The target is the cell division protein BolA from Porticoccaceae bacterium, possibly a single domain of it.

Target sequence: MNQNEINDLLNSNFKNSVIKVTLKDSYCNIFIASDQFKGLSKLKCQQLVYSYISEQIASGSIHAVDLKLMTLQEYRNEDSPK

The site combines several kinds of surface. Two strands, Tyr27 to Phe31 and Ala64 to Lys68, supply both greasy and polar groups, with Asp66 as a negative charge among them. A helix contributes Lys42, Leu43, Gln46, Gln47 and Tyr50. A second helical stretch, Ile57 to Ser59, leads into a loop from Gly60 to His63, and Asp25 and Ser26 lie in another loop nearby.

The binder is an antibody Fv, numbered sequentially along each chain.

Starting design: VH: QVQLVQSGAEVKKPGASVKVSCKASGYTFTDHIMHWVRQAPGQGLEWMGRINAGSGSTKYAPRLQDRVTMTRDTSTSTVYMELSSLRSEDTAVYYCASYGVLTDYWGQGTTVTVSS VL: DVVMTQSPLSLPVTLGQPASISCKSSQSLLDGWDRVNLNWFQQRPGQSPRRLIYQIALRFPGVPDRFSGSGSGTDFTLKISRVEAEDVGVYYCLQLGQEADLFGQGTRLEIK

Predicted starting complex, target first:
């Protein structure tokens, strides 16, 4: 499994969203800004992401996942040059 | 059906090296990460490092990186952990484990005793 | 270096009563990121460890629903709603990481 495959899978499930995926040494970082997170607790946002990549995490090819999840409005509020 | 079978117990003197093997069966060996975790008598679990069975890429705990080497042989589905310059505090049970997000396979453990 | 700190280290509990174990990361793992790869393991006397909870709050297959996990950021909790005799053992949190996996020191749960 490579990061383009994960990225494509997430893009198909998170429409009109900002998605960034890196996969290095089986460690996966996933950033998503999406209106699908509106009204969800942090835990439920995480569970939603996992529901879309469940086959990949079950395969054993991904050691660990870190998430950075926010709404599109939160993203616009944070979208300043770092 | 998944099994991780480790080599037998070892008794070593200080300054020696030990090489513990872990043979995997029941899954596609090269798709998984293999970890080594040790436990000194009466103590907690200590992560030693991991090896990607497919690529051979390793990460080691900083405390051990100068003394530990992990290798694998894809033809025998076996991972090896070698610990050099042994000390009495290296006396422990050594486990191989294949765990990631949703996997949890553990070997039976290998007791390594370091005594003069 | 990041350290995972558990409390308490020793937890005597009366059968049928709840138990709660805390796990805290010494470094904010948050540079805006959530550490979701926080796990809880159980090691019964004389056995290899086994997974109870993955990704903070999800029960591993076959784990009874009296076990639950929660938390975010640097603070995580394992709860047992009603302790049973087979729950005796040592409980570890584990953070899966890019460079290293990090175990907590362990919490020994005993029936008093």
């Amino acid at each position: 499994m490579n990061q383009n495959e994960i990225n494509d899978l997430l893009n198909s499930n998170f429409k009109n969203s900002v998605i960034k995926v890196t996969l290095k040494d089986s460690y996966c970082n996933i950033f998503i800004a999406s209106d699908q997170f509106k009204g969800l607790s942090k835990l439920k946002c995480q569970q939603l992401v996992y529901s879309y990549i469940s086959e990949q995490i079950a395969s054993g090819s991904i050691h660990a996942v870190d998430l950075k999840l926010m709404t599109l409005q939160e993203y616009r509020n944070e979208d300043s040059p770092k | 059906q998944v099994q991780l079978v480790q080599s037998g117990a070892e008794v070593k003197k200080p300054g020696a090296s030990v090489k513990v093997s872990c043979k995997a069966s029941g899954y596609t060996f090269t798709d998984h990460i293999m970890h080594w975790v040790r436990q000194a008598p009466g103590q907690g679990l200590e992560w030693m490092g991991r090896i990607n069975a497919g690529s051979g890429s390793t990460k080691y705990a900083p405390r051990l990186q100068d003394r530990v080497t992990m290798t694998r042989d894809t033809s025998t589905s076996t991972v090896y952990m070698e610990l050099s310059s042994l000390r009495s505090e290296d006396t422990a049970v050594y486990y191989c484990a294949s765990y990631g997000v949703l996997t949890d396979y553990w070997g039976q453990g290998t007791t390594v005793t370091v005594s003069s | 270096d990041v350290v995972m700190t558990q409390s308490p280290l020793s937890l005597p509990v009366t059968l049928g009563q709840p138990a709660s174990i805390s796990c805290k990361s010494s470094q904010s793992l948050l540079d805006g990121w959530d550490r979701v790869n926080l796990n809880w393991f159980q090691q019964r006397p004389g056995q290899s460890p086994r997974r109870l909870i993955y990704q903070i709050a999800l029960r591993f297959p076959g784990v009874p629903d009296r076990f639950s996990g929660s938390g975010s950021g640097t603070d995580f909790t394992l709860k047992i709603s009603r302790v049973e005799a087979e729950d005796v053992g040592v409980y570890y949190c584990l953070q899966l990481g890019q460079e290293a996996d990090l175990f907590g020191q362990g919490t020994r749960l005993e029936i008093k």

In this first template, heavy-chain Val101 packs against Ile57, Ile62 and Ala64, while light-chain Trp33 covers Asn29 to Phe31 and Asp66 to Lys68. Light-chain Asp34 and Arg35 form salt bridges with Lys42 and Asp66 of the target. All structures and outcomes described here are computed, not measured in the laboratory.

### Variant 1: light-chain W33Y + D101Y

This variant carries two light-chain substitutions, W33Y and D101Y. Its predicted binding is much weaker, so the template is kept. In the template, Trp33 spans both target strands and Asp101 hydrogen-bonds to His63; the variant yields no reliable pose in which to trace either contact. Tyrosine is aromatic but smaller than tryptophan, which may leave part of that broad surface uncovered.

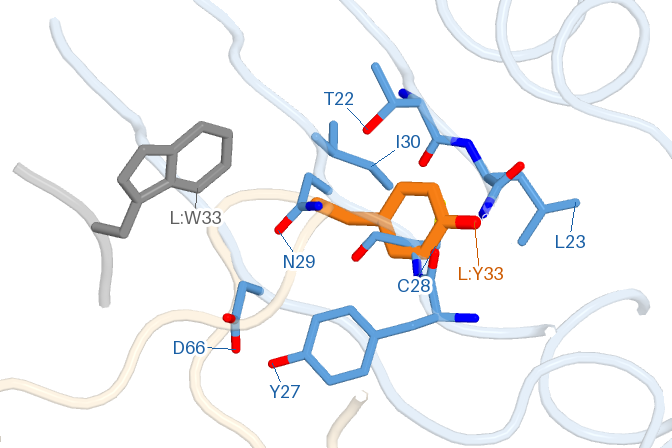
Light-chain W33Y laid onto the earlier pose, with the old side chain in gray, the new one in orange and target residues, including Tyr27, Asn29, Ile30 and Asp66, in blue. The close-ups each come from a single predicted structure, whose polar contacts are dashed; the description keeps to bonds found in a majority of the models.

### Variant 2: heavy-chain N52D + light-chain V36W + N37G + L96P

Here heavy-chain N52D joins light-chain V36W, N37G and L96P. By the model, the variant is much less likely to bind, and the template stands. Its Asn52 hydrogen-bonds to Ser26, Val36 packs on Gln46, Tyr50 and Leu67, Asn37 bonds to Tyr27 and Asp66, and Leu96 rests on His63 and Ala64. No dependable pose shows what replaces these contacts. One plausible factor is that glycine has no side chain with which to replace asparagine's polar contacts.

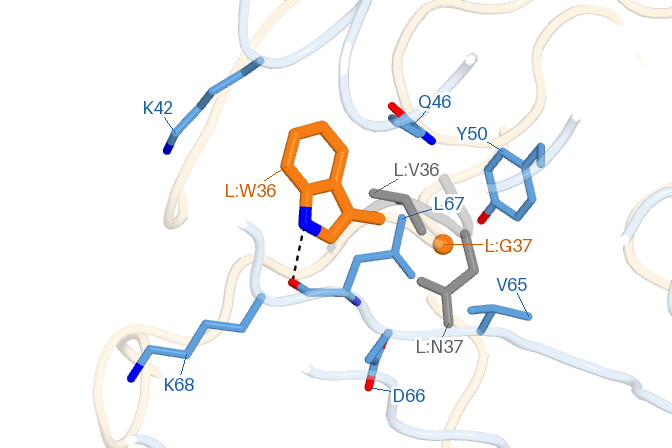
Light-chain V36W and N37G beside target residues Gln46, Tyr50, Asp66 and Leu67.

### Variant 3: heavy-chain R50L + light-chain R35K + Q98V

The substitutions are heavy-chain R50L and light-chain R35K and Q98V. Predicted binding is weaker, and the template does not change. Leu50 loses Arg50's packing on His63, and Lys35 only grazes Asp66, where Arg35 forms a salt bridge. Val98 still packs on Tyr27 but gives up the hydrogen bond to the backbone of Lys24, probably because its side chain is nonpolar. The three effects cannot be separated.

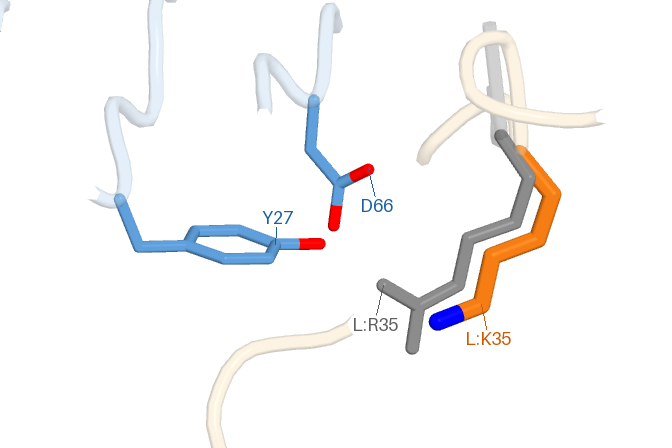
Light-chain R35K near target residues Tyr27 and Asp66.

### Variant 4: heavy-chain G100R + light-chain L58M + L96Y

This variant combines heavy-chain G100R with light-chain L58M and L96Y. It is less likely to bind, by the model, and is not carried forward. Arg100 gains hydrogen bonds to Ser26 and the backbone of Gly60, and Tyr96 keeps Leu96's packing on His63 and Ala64. Met58, however, has only a slight hold on Gln47, and hydrogen bonds from light-chain Gln55 to Tyr50 and Asp101 to His63 disappear. With gains and losses mixed, the contacts do not settle the cause.

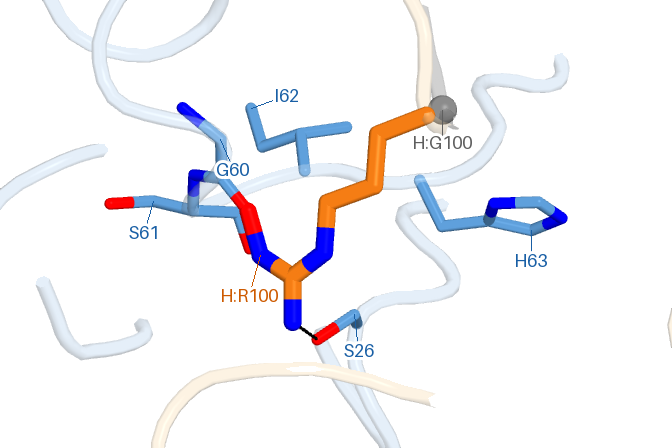
Heavy-chain G100R beside target residues Ser26, Gly60, Ile62 and His63.

### Variant 5: heavy-chain V101A + light-chain D34Y + V36L + L96F

Heavy-chain V101A is tried with light-chain D34Y, V36L and L96F. The result is weaker predicted binding, leaving the template in place. Ala101 reaches Tyr50 and Ile57 but no longer Ile62 or Ala64. Tyr34 hydrogen-bonds to Gln46, yet the salt bridge to Lys42 is gone; loss of that charge pairing is a likely contributor. Leu36 trades Tyr50 for Val65, while Phe96 retains Leu96's contacts with His63 and Ala64.

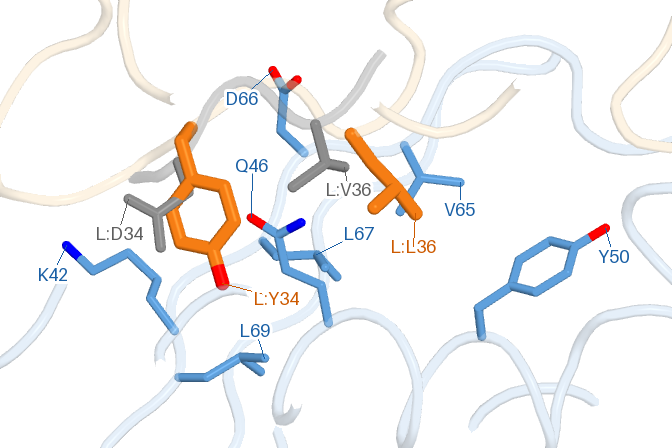
Light-chain D34Y and V36L facing target residues Lys42, Gln46, Tyr50 and Leu67.

### Variant 6: heavy-chain H32F + light-chain V36D + L96Y

The changes are heavy-chain H32F and light-chain V36D and L96Y. Binding is predicted to be weaker, and the template remains. Phe32 moves from Gly60 to Ser59, while Tyr96 holds Leu96's positions against His63 and Ala64. Asp36 makes a salt bridge with Lys42 and a hydrogen bond to Gln46, but loses Val36's packing on Tyr50 and Leu67. Placing a charge where a greasy side chain had packed may cost more than the new polar contacts return.

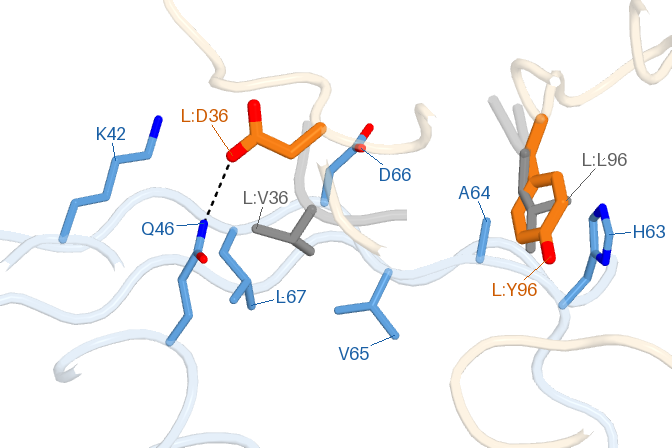
Light-chain V36D and L96Y near target residues Lys42, Gln46, His63 and Leu67.

### Variant 7: heavy-chain V101I + light-chain L96I

One substitution is made in each chain: V101I in the heavy and L96I in the light. Predicted binding is much stronger, and this variant becomes the template. Ile101 keeps Val101's contacts with Ile57, Ile62 and Ala64, adds packing on His63, and gains a backbone-to-backbone hydrogen bond there. Ile96 makes only light contact with Tyr27, His63 and Ala64. The extra bulk of Ile101 may fill the greasy pocket better, although the pair was not tested separately.

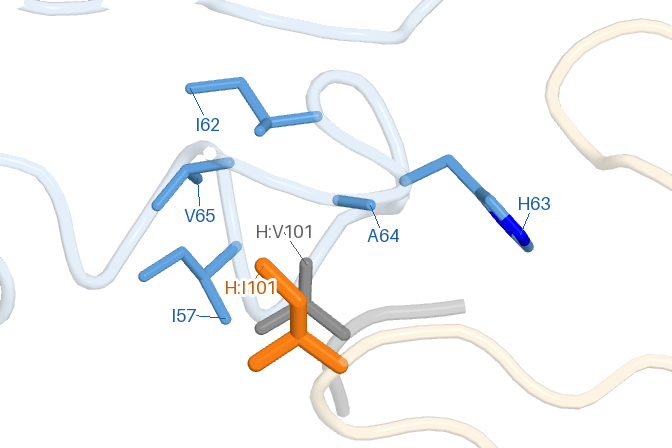
Heavy-chain V101I among target residues Ile57, Ile62, His63 and Ala64.

### Variant 8: heavy-chain G100T + light-chain Q98E

Heavy-chain G100T and light-chain Q98E are introduced together. The model makes this variant much less likely to bind, so the template is retained. Thr100 packs on His63, where Gly100 makes only marginal contact, and Glu98 keeps Gln98's packing on Tyr27. Nothing in these contacts accounts for so large a drop.

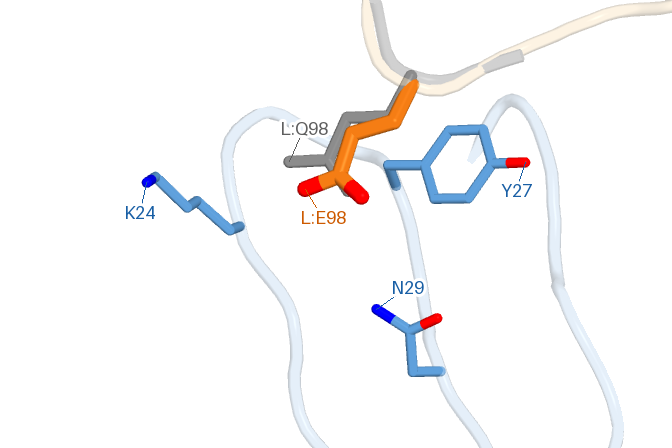
Light-chain Q98E beside target residues Lys24, Tyr27 and Asn29.

### Variant 9: heavy-chain D31G + light-chain G97L

This variant pairs heavy-chain D31G with light-chain G97L. It has weaker predicted binding and leaves the template unchanged. Both positions sit at the margin: residue 31 brushes the Gly60 region and residue 97 brushes Tyr27, before and after. Heavy-chain His32 even gains a hydrogen bond to the backbone of Ser59, and light-chain Ile96 packs on Tyr27. The contacts offer no clear reason for the decline.

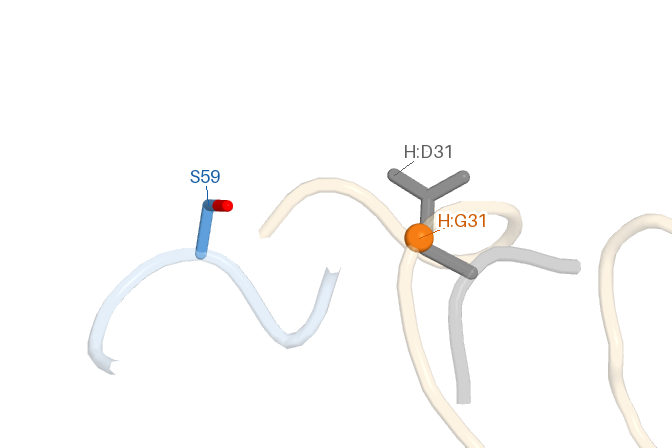
Heavy-chain D31G near target residue Ser59.

### Variant 10: heavy-chain S57D + L102Y

Two heavy-chain substitutions, S57D and L102Y, are combined. Predicted binding weakens, and the template stays. Tyr102 keeps Leu102's packing on Ile57 and Ala58 and adds contacts with Ser54, including a hydrogen bond. Ser57 hydrogen-bonds to Asp25 in the template, whereas Asp57 sets a second negative charge near it. Repulsion there is a reasonable suspect, and heavy-chain Ser55 also loses its hydrogen bond to Asp25.

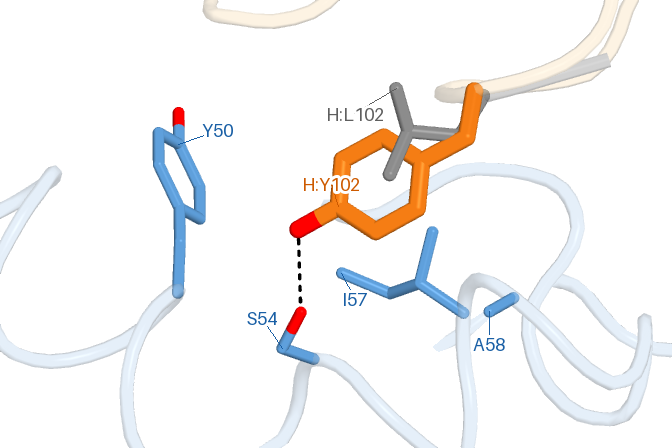
Heavy-chain L102Y beside target residues Ser54, Ile57 and Ala58.

### Variant 11: heavy-chain I101F + light-chain W33V + Q98E

Heavy-chain I101F is combined with light-chain W33V and Q98E. By the model, binding is much less likely, and the variant is set aside. The template's Ile101 packs among Ile57, Ile62, His63 and Ala64, Trp33 covers both strands, and Gln98 meets Tyr27. The variant gives no trustworthy pose for comparison. Valine is much smaller than tryptophan and not aromatic, so it probably cannot cover the same surface.

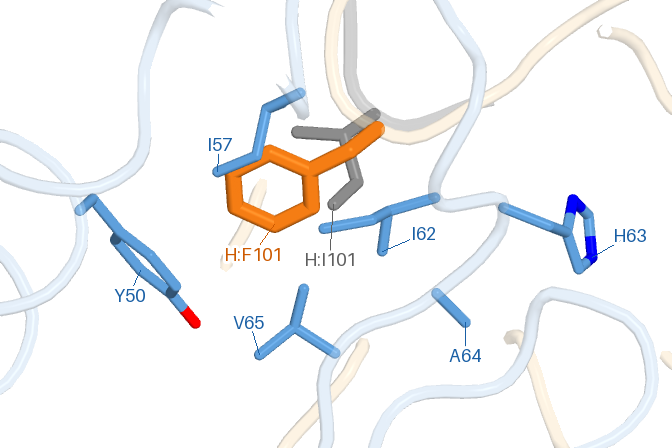
Heavy-chain I101F among target residues Ile57, Ile62, His63 and Ala64.

### Variant 12: heavy-chain I101V + light-chain G97R

The substitutions are I101V in the heavy chain and G97R in the light. Predicted binding is much weaker, with no change of template. Val101 keeps the backbone hydrogen bond with His63 and the packing on Ile57, but loses its packing on Ile62, His63 and Ala64. Its smaller side chain plausibly fills less of the pocket. Arg97, like Gly97, touches Tyr27 only lightly, and its share in the result is unknown.

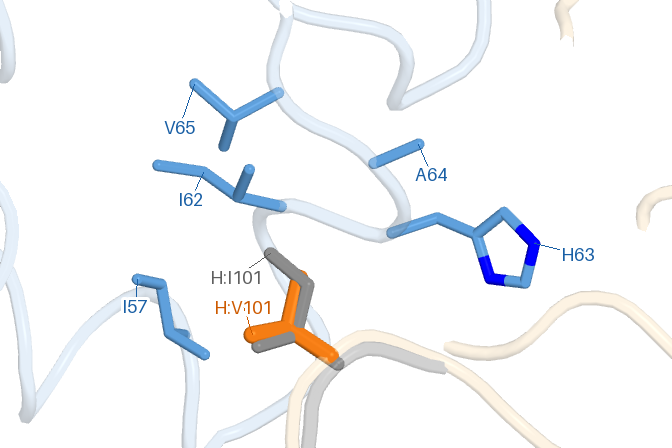
Heavy-chain I101V among target residues Ile57, Ile62, His63 and Ala64.

### Variant 13: heavy-chain N52D + S55G + light-chain L58I + G97S

Heavy-chain N52D and S55G accompany light-chain L58I and G97S. The outcome is much weaker predicted binding, and the template holds. Asn52 and Ser55 both hydrogen-bond to Asp25; neither Asp52 nor Gly55 keeps a stable contact with the target. An added negative charge facing Asp25 is likely unfavorable. Ile58 retains Tyr50 but not Gln47, and Ser97 remains at the edge of Tyr27.

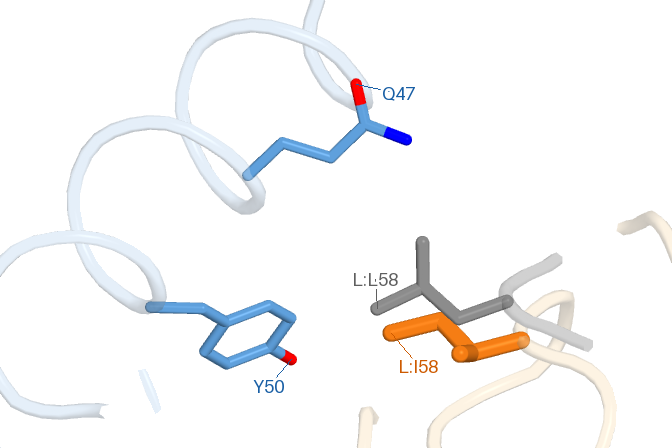
Light-chain L58I beside target residues Gln47 and Tyr50.

### Variant 14: heavy-chain N52D + Y99F + L102F + light-chain N37Y

Heavy-chain N52D, Y99F and L102F are joined by light-chain N37Y. This combination is much less likely to bind, by the model, and the template is kept. In that template, Asn52 contacts Asp25, Leu102 packs on Ile57 and Ala58, and Tyr99 lies at the edge of His63. Asn37 packs on Ala64 and bonds to Asp66 and the backbone of Val65. The new arrangement cannot be modelled with confidence; tyrosine may simply be too large for asparagine's place.

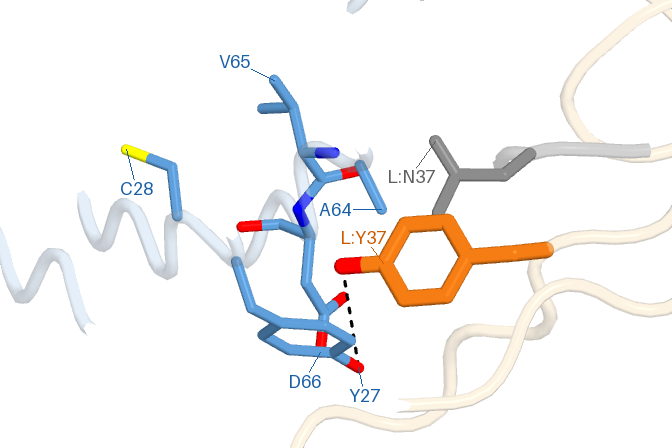
Light-chain N37Y near target residues Tyr27, Ala64, Val65 and Asp66.

### Variant 15: heavy-chain I33V + N52Y + G100T + light-chain Q98E

Three heavy-chain substitutions, I33V, N52Y and G100T, are made with light-chain Q98E. Predicted binding is stronger, and the variant becomes the new template. Val33 keeps His63 but not Tyr27, and Thr100 packs on Gly60 and His63. Tyr52 gives up Asn52's hydrogen bond to Asp25 yet packs on Asp25 and Ser26, perhaps helped by its larger surface. Glu98 packs on Tyr27 and bonds to it through its own backbone, despite lying near the like-charged Asp66. Credit belongs only to the group.

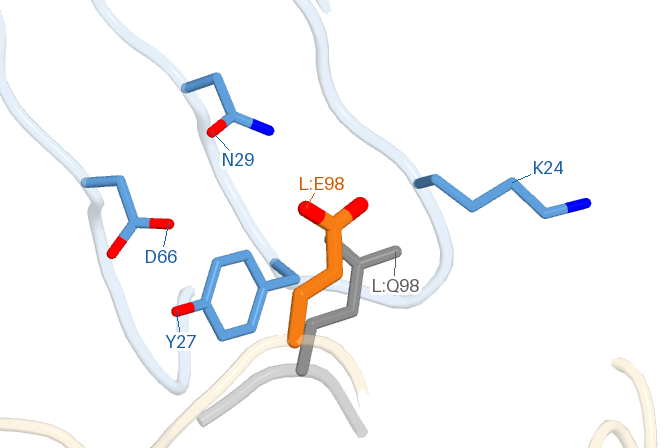
Light-chain Q98E near target residues Lys24, Tyr27 and Asp66.

### Variant 16: heavy-chain D31R + light-chain D34Y

This variant has D31R in the heavy chain and D34Y in the light. Its predicted binding is much weaker, and the template is not replaced. Arg31 brushes Gly60 and Ser61 just as Asp31 does. Asp34 has a salt bridge with Lys42 and a backbone hydrogen bond with Leu67, while Tyr34 keeps only a faint contact with Leu67. Losing the negative charge opposite Lys42 is the likeliest explanation the contacts offer.

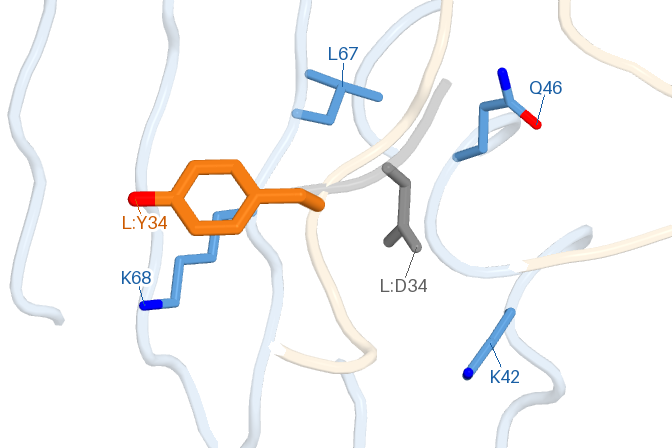
Light-chain D34Y facing target residues Lys42, Gln46 and Leu67.

### Variant 17: heavy-chain D31G + light-chain N37V

Heavy-chain D31G is paired with light-chain N37V. The model predicts much weaker binding, so the template persists. Gly31 retains the marginal contacts of Asp31. Asn37 hydrogen-bonds to Tyr27, Asp66 and the backbone of Val65, but Val37 only packs on Asp66. A nonpolar side chain cannot replace those bonds, which probably matters here. The backbone hydrogen bond between heavy-chain Ile101 and His63 also disappears.

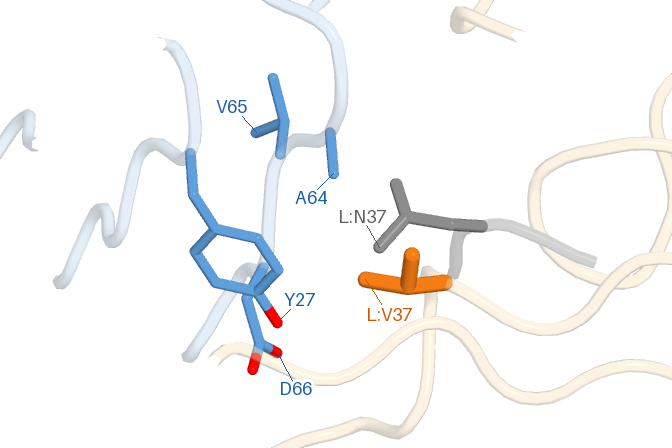
Light-chain N37V near target residues Tyr27, Val65 and Asp66.

### Variant 18: heavy-chain H35T + light-chain R35K + G97L

Heavy-chain H35T is combined with light-chain R35K and G97L. Predicted binding is stronger, and this variant becomes the template. Heavy-chain residue 35 has no stable target contact before or after, and Leu97 stays at the margin of Tyr27. Arg35 makes no lasting contact in the preceding template, whereas Lys35 forms a salt bridge with Asp66; this pairing of opposite charges may help. Heavy-chain Tyr52 also gains packing and a hydrogen bond with His63.

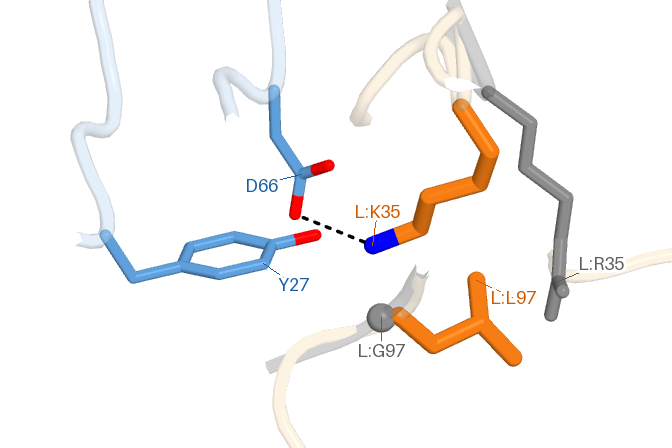
Light-chain R35K and G97L near target residues Tyr27 and Asp66.

### The resulting design

Variant 18 is the best design overall, with much stronger predicted binding than the starting antibody.

Final design: VH: QVQLVQSGAEVKKPGASVKVSCKASGYTFTDHVMTWVRQAPGQGLEWMGRIYAGSGSTKYAPRLQDRVTMTRDTSTSTVYMELSSLRSEDTAVYYCASYTILTDYWGQGTTVTVSS VL: DVVMTQSPLSLPVTLGQPASISCKSSQSLLDGWDKVNLNWFQQRPGQSPRRLIYQIALRFPGVPDRFSGSGSGTDFTLKISRVEAEDVGVYYCLQILEEADLFGQGTRLEIK

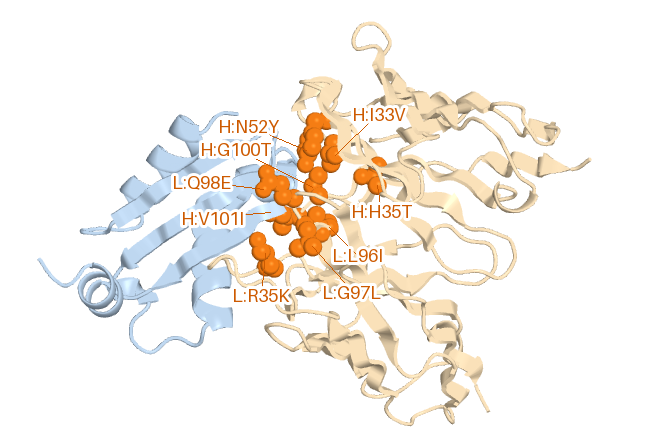
The whole final complex, with the target in pale blue, the binder in pale orange and side chains that differ from the start as orange spheres.

### What this target wants from a binder

The predictions favor a greasy heavy-chain residue 101 that fills the space between Ile57, Ile62 and Ala64. Isoleucine appears in the improved designs, while variants with alanine, valine or phenylalanine there fare worse. Leucine at heavy-chain 102 complements it against Ile57 and Ala58.

On the light chain, the predictions favor keeping Trp33 as a broad aromatic cover over the strands, Asp34 opposite Lys42, a medium-sized greasy Val36, and a polar Asn37 beside Val65 and Asp66. Every variant that alters one of these is predicted to be weaker, though always with other substitutions present. A positive charge at light-chain 35 suits Asp66, but lysine appears in both a weaker and a stronger variant, so its value seems to depend on context.

Near Asp25, extra negative charge looks best avoided: the variants with N52D or S57D in the heavy chain all lose ground. Tyrosine at heavy-chain 52 is the alternative found in a stronger combination, and Ser55 can hydrogen-bond to Asp25. Light-chain Q98E falls in two combinations and rises in one, so glutamate there is tolerated at best conditionally. Since no substitution was tested alone, these preferences remain guides to design rather than proven rules.